# Binding the strand face of 7,8-dihydroneopterin aldolase

A phenylalanine on a β-strand marks this site on 7,8-dihydroneopterin aldolase from Bacteroidota, an enzyme of folate biosynthesis. Around it lie a histidine, a glutamate, a short helix and a proline-containing loop. The binder is a 77-residue miniprotein. All structures and binding outcomes here come from computation, and none has been measured.

Target sequence: MNGRIALEGLEFHAYHGVYPHERESGNFFEIDIAVETDFTQGAAHDDLRGTVNYETLFKIVKDEMEKPSKLLETVAEKIVSDVLEMLPPVAIVELKISKLNPPIGGKCKKATILLTRRR

Starting binder sequence: SLEDQELSGKEILAVARKDNKKALALGVEEERLKTFMRMLRNHVESQGGDEKFSKKKSRKFLLIIKVQVAQMIAQVQ

Computed backbone of the complex, before any changes:
């Protein structure tokens, strides 16, 4: 039986984007990430080793946000691949990455990529 | 000129507030400006803004403000 561990509303300033001005000044991003894992042993024994440490999950996200890519899809793929590679107990990762105030020539609060990956 | 100065976090945020006031007068939604201000403040603080930032980093913050505010203004014109 799997549980769900999530970090919601992570905020970053980062330099992802296709336009040169995006790579010069960056944009603000909001990230929600969730993982499904069996943490029954961690819960039963009150032991971090039996679950996924959300501090490690944050570090994975932070490290990828520090490496500029043109496409948000590319960033999303890298994050979910890293999570599955570095956190073997994770069965499913769900990621929502949003660029705030995107430069699309019209009124838009967020441009969002949603990605779900099963191991 | 501000571009040639070492600025504190307080001074950077003051520039943003002044630009936000102009954007508000031009019709940019207050909630969007509040979100920008909160995220900018958090970013500035994460970069260690107790004292003055270097000239290079100060210019980066000023550029962030200029571009983000201009984009918000463009949406209402």
């Amino acid at each position: 039986m799997n549980g769900r561990i999530a970090l919601e509303g992570l905020e970053f300033h980062a330099y992802h984007g296709v336009y040169p001005h995006e790579r010069e000044s960056g944009n603000f991003f909001e990230i929600d990430i969730a993982v499904e894992t069996d943490f029954t042993q961690g819960a039963a024994h009150d032991d971090l080793r039996g679950t996924v440490n959300y501090e490690t999950l944050f570090k994975i996200v932070k490290d990828e946000m520090e490496k500029p890519s043109k496409l948000l899809e590319t960033v999303a793929e890298k994050i979910v691949s890293d999570v599955l590679e570095m956190l073997p107990p994770v069965a499913i990762v769900e990621l929502k990455i949003s660029k705030l105030n995107p430069p699309i020539g019209g009124k838009c609060k967020k441009a969002t990529i949603l990605l779900t990956r099963r191991r | 000129s501000l571009e040639d100065q070492e600025l504190s976090g307080k001074e950077i945020l003051a520039v943003a507030r002044k630009d936000n006031k102009k954007a508000l007068a031009l019709g940019v939604e207050e909630e969007r400006l509040k979100t920008f201000m909160r995220m900018l403040r958090n970013h500035v603080e994460s970069q260690g803004g107790d004292e003055k930032f270097s000239k290079k980093k100060s210019r980066k913050f000023l550029l962030i403000i200029k571009v983000q505010v201009a984009q918000m203004i463009a949406q209402v014109q």

At the start, binder helix 2 lies across the target's Glu11, His13 and Phe28, while helix 3 runs from the target's Glu24 and Ser25 toward its Lys107. Each new design is made from, and compared with, the working design, meaning the best one so far.

## The strands around Phe28

H43S+Q71H is a much poorer predicted binder than the start. Binder His43 originally packs against the target's His13 and Phe28, while binder Gln71 only grazes the region around the target's Asn27 and Asn101. Serine may be too small to cover the rings, but the new complex cannot be modelled reliably, and neither substitution can be blamed alone.

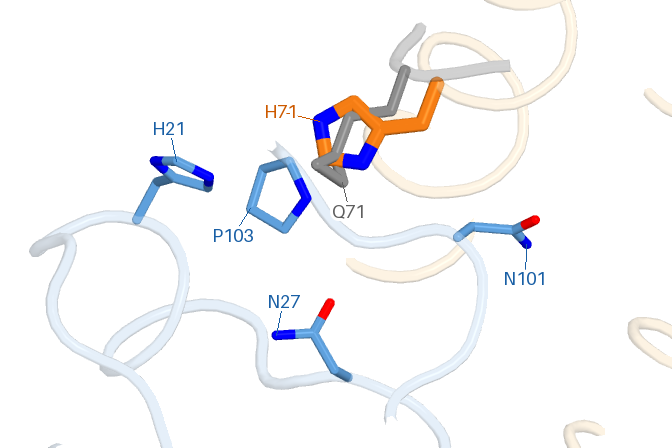
Q71H near the target's His21, Asn27, Asn101 and Pro103, with the old side chain gray, the new one orange and target residues blue. Only one of the repeated predictions is pictured each time, with dashes for its possible hydrogen bonds; the discussion ignores those that don't recur across predictions.

R38K+H43T gives a poorer predicted binder. Lysine preserves the salt bridge from binder position 38 to the target's Glu11, whereas threonine hardly reaches the target's His13 and Phe28. The lost packing is the likelier cause, although the substitutions are not separated.

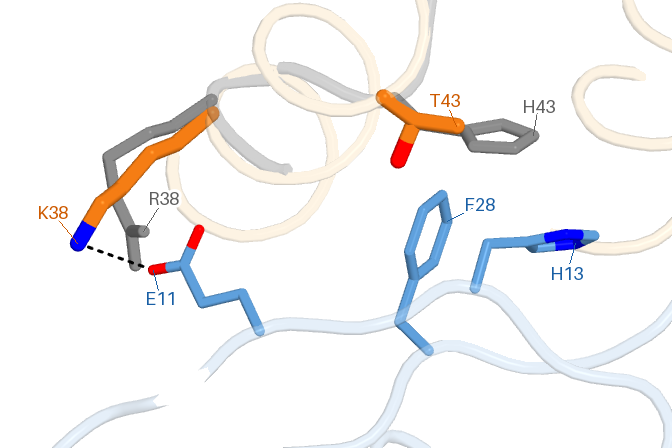
H43T and R38K beside the target's Glu11, His13 and Phe28.

With M39V+L40W, the design is a far poorer predicted binder, and its placement on the target is uncertain. Binder Met39 normally rests on the target's Glu11, Phe28 and Leu100, with binder Leu40 also against Phe28. Valine shortens one side chain and tryptophan greatly enlarges its neighbor, either of which could spoil the fit.

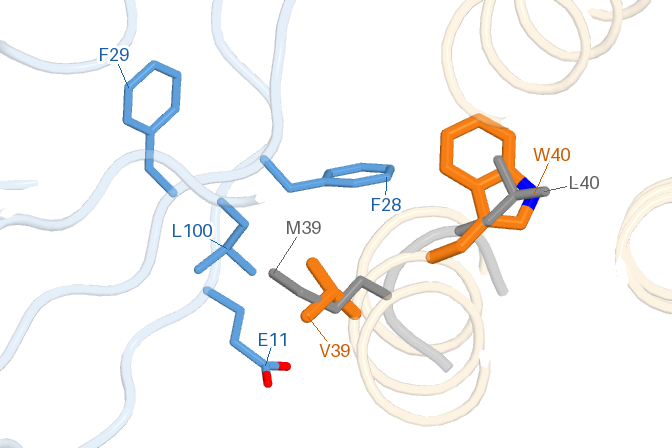
M39V and L40W with the target's Glu11, Phe28, Phe29 and Leu100.

F36M+I64Y+Q71P is also a much poorer predicted binder. It replaces binder Phe36 and Ile64, which pack on the target's Phe28, and puts a proline into helix 3. Proline lacks the backbone NH that a helix uses for hydrogen bonding, so distortion is plausible, but no dependable structure emerges to show it.

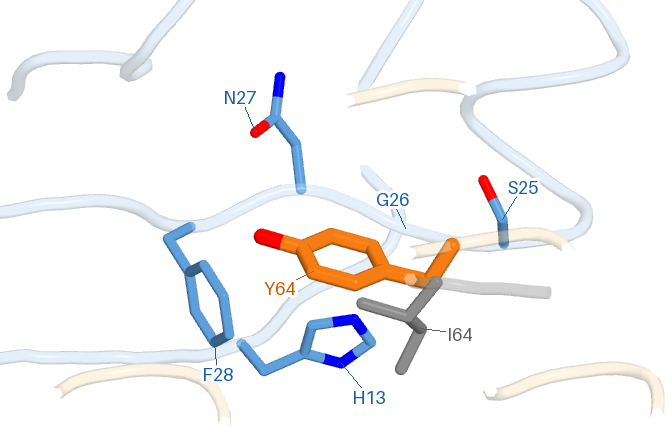
I64Y near the target's His13, Ser25, Gly26, Asn27 and Phe28.

The combination E29K+L40A+K60Y yields a far poorer predicted binder, with no trustworthy binding arrangement. Binder Glu29 starts in a salt bridge with the target's Lys107, so a lysine here could turn attraction into repulsion. Alanine also trims a side chain that touches the target's Phe28, and tyrosine adds bulk where binder Lys60 skims the target's Tyr15. Their separate effects are unknown.

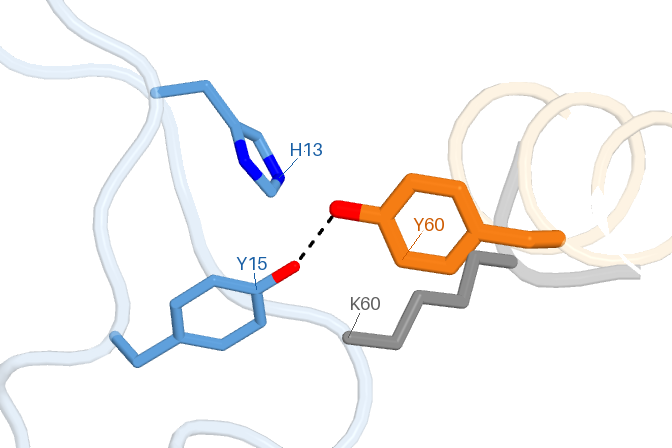
K60Y beside the target's His13 and Tyr15.

M39K+H43L+V67T is a poorer predicted binder. Binder Lys39 makes salt bridges to the target's Glu11 and Glu30 and still packs on its Phe28 and Leu100. Binder positions 43 and 67 keep their partners, while binder Leu40 loses contact with Phe28. Placing a charge against hydrophobic side chains may cost more than the salt bridges return, though the contacts do not settle the cause.

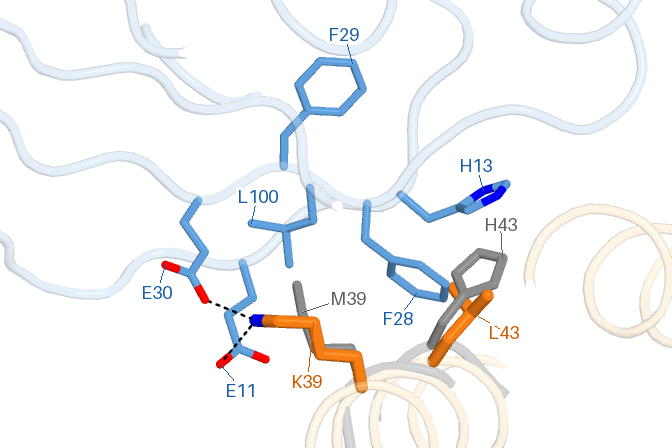
M39K and H43L among the target's Glu11, His13, Phe28, Glu30 and Leu100.

F36Y leaves predicted binding about the same. Either ring packs on the target's Phe28, so the added hydroxyl appears tolerated but of little use. The starting sequence remains the working design.

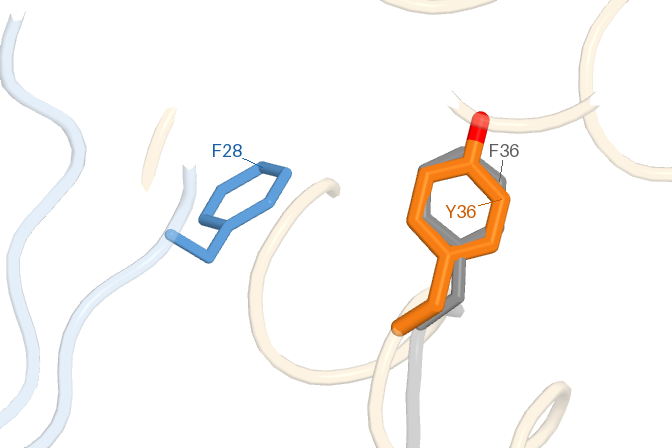
F36Y next to the target's Phe28.

## The Asn101 loop and neighboring strands

Q71R makes a better predicted binder. Where glutamine only brushed the surface, binder Arg71 hydrogen-bonds to the target's Asn27 and the backbone of its Asn101, and packs on Asn101 and Pro103. Binder Gln75 also gains a hydrogen bond to Asn101. Arginine's length and hydrogen-donating tip seem well suited to spanning this polar gap, and the substitution enters the working design.

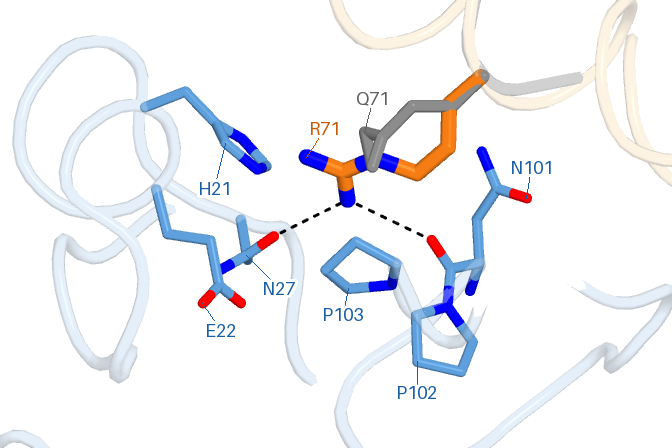
Q71R with the target's His21, Asn27, Asn101, Pro102 and Pro103.

N42S is neither a better nor a poorer predicted binder to any clear degree. Binder Asn42 hydrogen-bonds to the target's Glu11, and serine holds no lasting contact. That bond seems dispensable, perhaps because binder Arg38 already pairs with the glutamate. Asn42 stays.

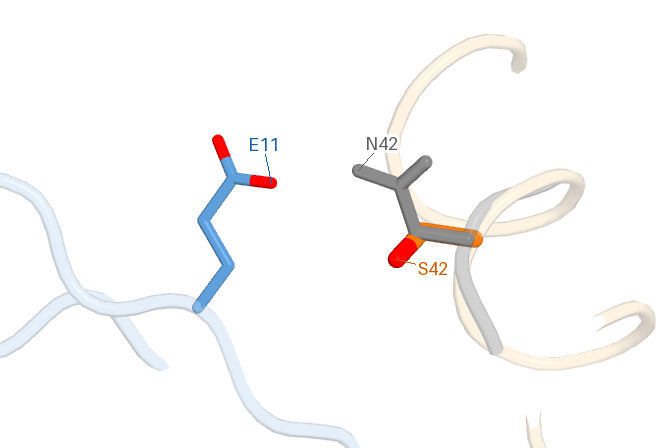
N42S near the target's Glu11.

I64P produces a poorer predicted binder. Binder Ile64 packs on the target's His13 and Phe28, but proline makes only glancing contact with His13 and Ser25. Hydrogen bonds from binder Gln68 and Gln75 to the target's Asn101 also disappear, suggesting a disturbance that spreads along helix 3.

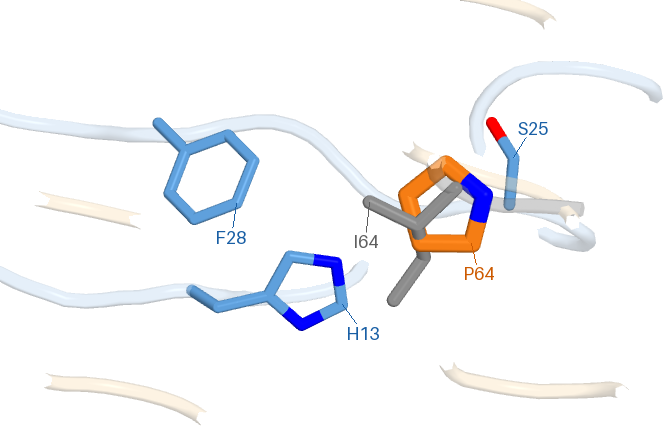
I64P beside the target's His13, Ser25 and Phe28.

M39L+M72L is a better predicted binder and becomes the working design. Binder Leu39 keeps methionine's packing on the target's Glu11, Phe28 and Leu100, and binder Leu72 settles against the target's Asn101, which Met72 scarcely reached. Binder Ile64 gains contact with the target's Ser25, while Leu40 eases off Phe28 and Gln68 loses its hydrogen bonding to Asn101. The less flexible leucines may fit at a lower entropic cost, but the gain belongs to the pair.

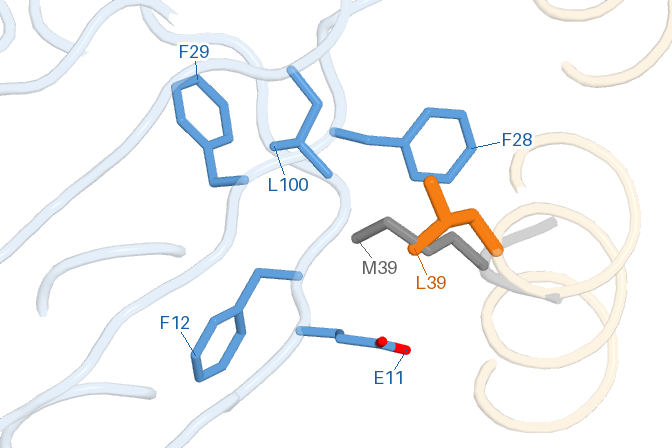
M39L among the target's Glu11, Phe12, Phe28, Phe29 and Leu100.

## Helix 2 beside His13 and Phe28

With L40F, the design is about as good a predicted binder as before. The ring restores packing on the target's Phe28, which binder Leu40 now only grazes. This extra contact appears to add little, and leucine is retained.

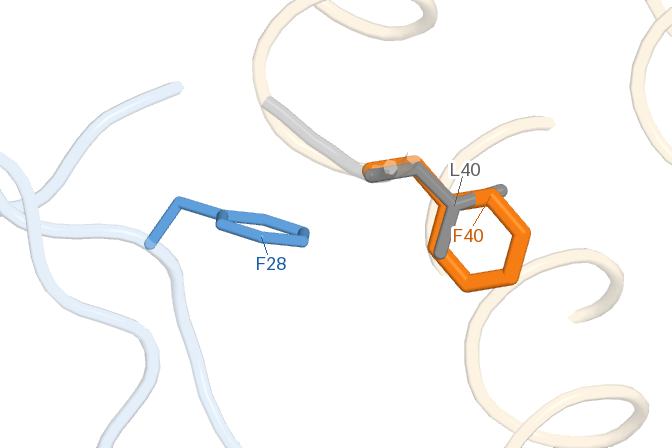
L40F beside the target's Phe28.

H43T+L72N is a poorer predicted binder. Binder His43 now hydrogen-bonds to the target's His13 as well as packing on it, and threonine keeps only the packing. Binder Asn72 trades leucine's packing on the target's Asn101 for a hydrogen bond. Threonine's second appearance in a poorer design suggests that position 43 needs more reach, but it is never tested alone.

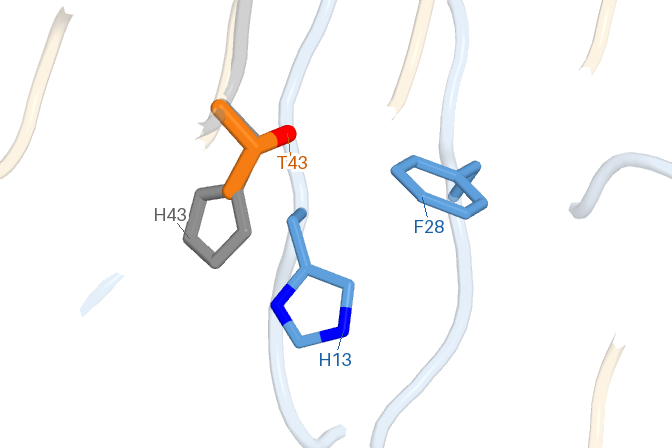
H43T near the target's His13 and Phe28.

H43F by itself makes no clear difference to predicted binding. Phenylalanine gives up the hydrogen bond to the target's His13 but packs on both His13 and Phe28, apparently an even exchange. The working design is unchanged.

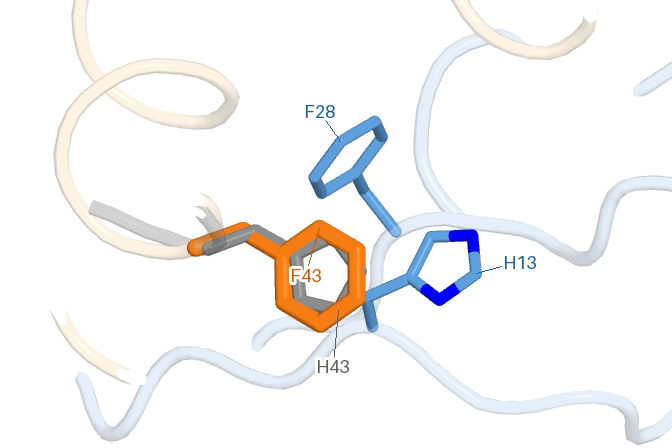
H43F with the target's His13 and Phe28.

## Helix 3 from Ser25 to Lys107

H43F+V67H+Q68K gives a better predicted binder, and all three substitutions are carried forward. Binder Phe43 again covers the target's His13 and Phe28. Binder His67 adds a hydrogen bond to the target's Ser25, where valine only packed, and binder Lys68 bonds to the backbone of the target's Gly26, where glutamine lay against Phe28. Binder Gln75 gains a bond to the backbone of the target's Gly106, although Ile64 leaves Phe28 and Leu72 leaves Asn101. Since H43F alone is neutral, the gain probably involves the new polar contacts from helix 3, but positions 67 and 68 cannot be credited individually.

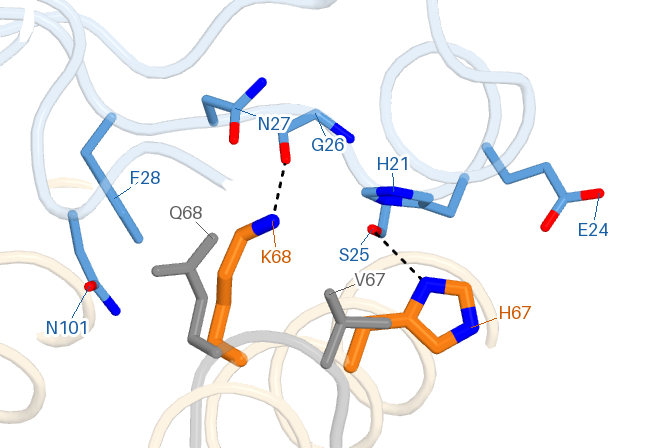
Q68K and V67H near the target's Glu24, Ser25, Gly26, Asn27 and Phe28.

R71W is a far poorer predicted binder. Tryptophan still packs on the target's Pro103, but arginine's hydrogen bonds to the target's Asn27 and Asn101 backbone are gone, as is binder Gln75's bond to Asn101. New packing by binder Glu29 and Leu40 does not compensate. A bulky, rigid ring seems unable to meet the polar groups that arginine reaches.

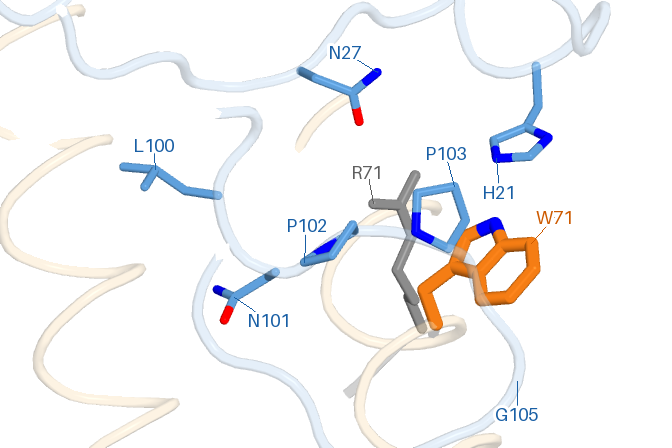
R71W among the target's His21, Asn27, Asn101, Pro102 and Pro103.

Shortening a side chain with Q75N gives a poorer predicted binder. Binder Gln75 hydrogen-bonds to the target's Asn101 and Gly106 backbone, while asparagine merely packs on Gly106 and Lys107. The amide is the same, so the missing methylene probably leaves it out of range.

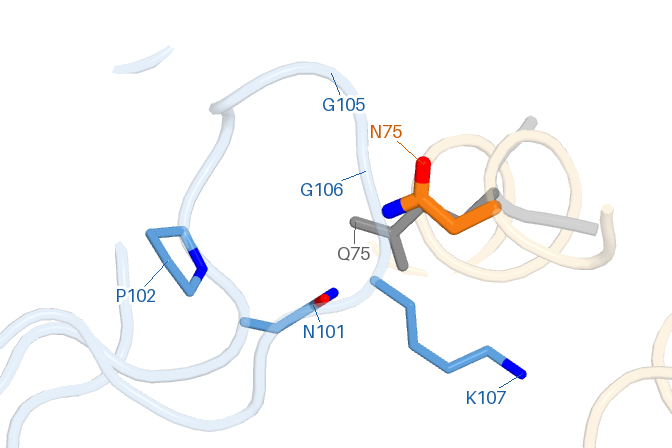
Q75N beside the target's Asn101, Gly105, Gly106 and Lys107.

E29Q+R71Q is a poorer predicted binder. Binder Gln29 loses the salt bridge to the target's Lys107, and binder Arg32 now sits close to that like charge. Binder Gln71 keeps the bond to the target's Asn101 backbone but loses Asn27 and Pro103, and contacts from binder Phe43, Leu63 and Gln75 also thin out. The result agrees with the earlier gain from Q71R, though the lost salt bridge may contribute too.

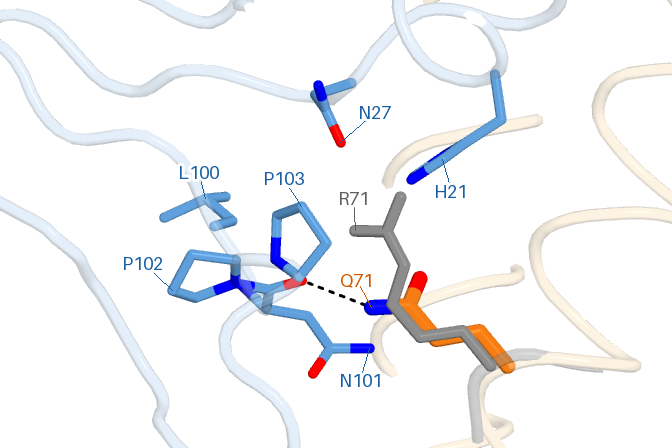
R71Q with the target's His21, Asn27, Asn101, Pro102 and Pro103.

## The interface as a whole

The best design carries M39L+H43F+V67H+Q68K+Q71R+M72L. It is a far better predicted binder than the start, and its interface is modelled with confidence.

Final binder sequence: SLEDQELSGKEILAVARKDNKKALALGVEEERLKTFMRLLRNFVESQGGDEKFSKKKSRKFLLIIKHKVARLIAQVQ

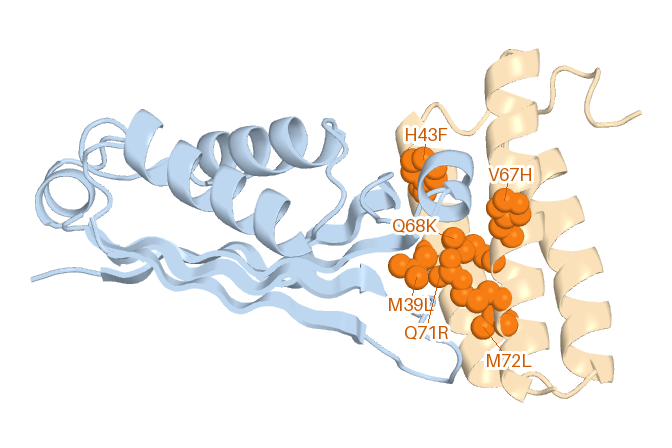
The final complex, with the target pale blue, the binder pale orange and the side chains that differ from the start as orange spheres.

On the strand face, the predictions favor hydrophobic cover for the target's Phe28, Leu100 and His13: phenylalanine or tyrosine at binder position 36, leucine at 39, a ring at 43 and isoleucine at 64. The target's charged residues pair with opposite charges, Glu11 with binder Arg38 and Lys107 with binder Glu29, although neither pairing is tested alone. Positions 40 and 42 appear more forgiving.

Along helix 3, the predictions favor side chains long enough to donate hydrogen bonds to the target's polar groups and backbone. The clearest cases are binder Arg71, reaching the target's Asn27 and Asn101, and binder Gln75, reaching its Asn101 and Gly106. Binder His67 and Lys68, facing the target's Ser25 and Gly26, are supported as part of a combination.

The predictions argue against proline in helix 3, tryptophan at binder position 71 and a shorter amide at 75. On weaker evidence from combined substitutions, they also disfavor small polar residues at 43, valine or lysine at 39, and removing the negative charge at 29.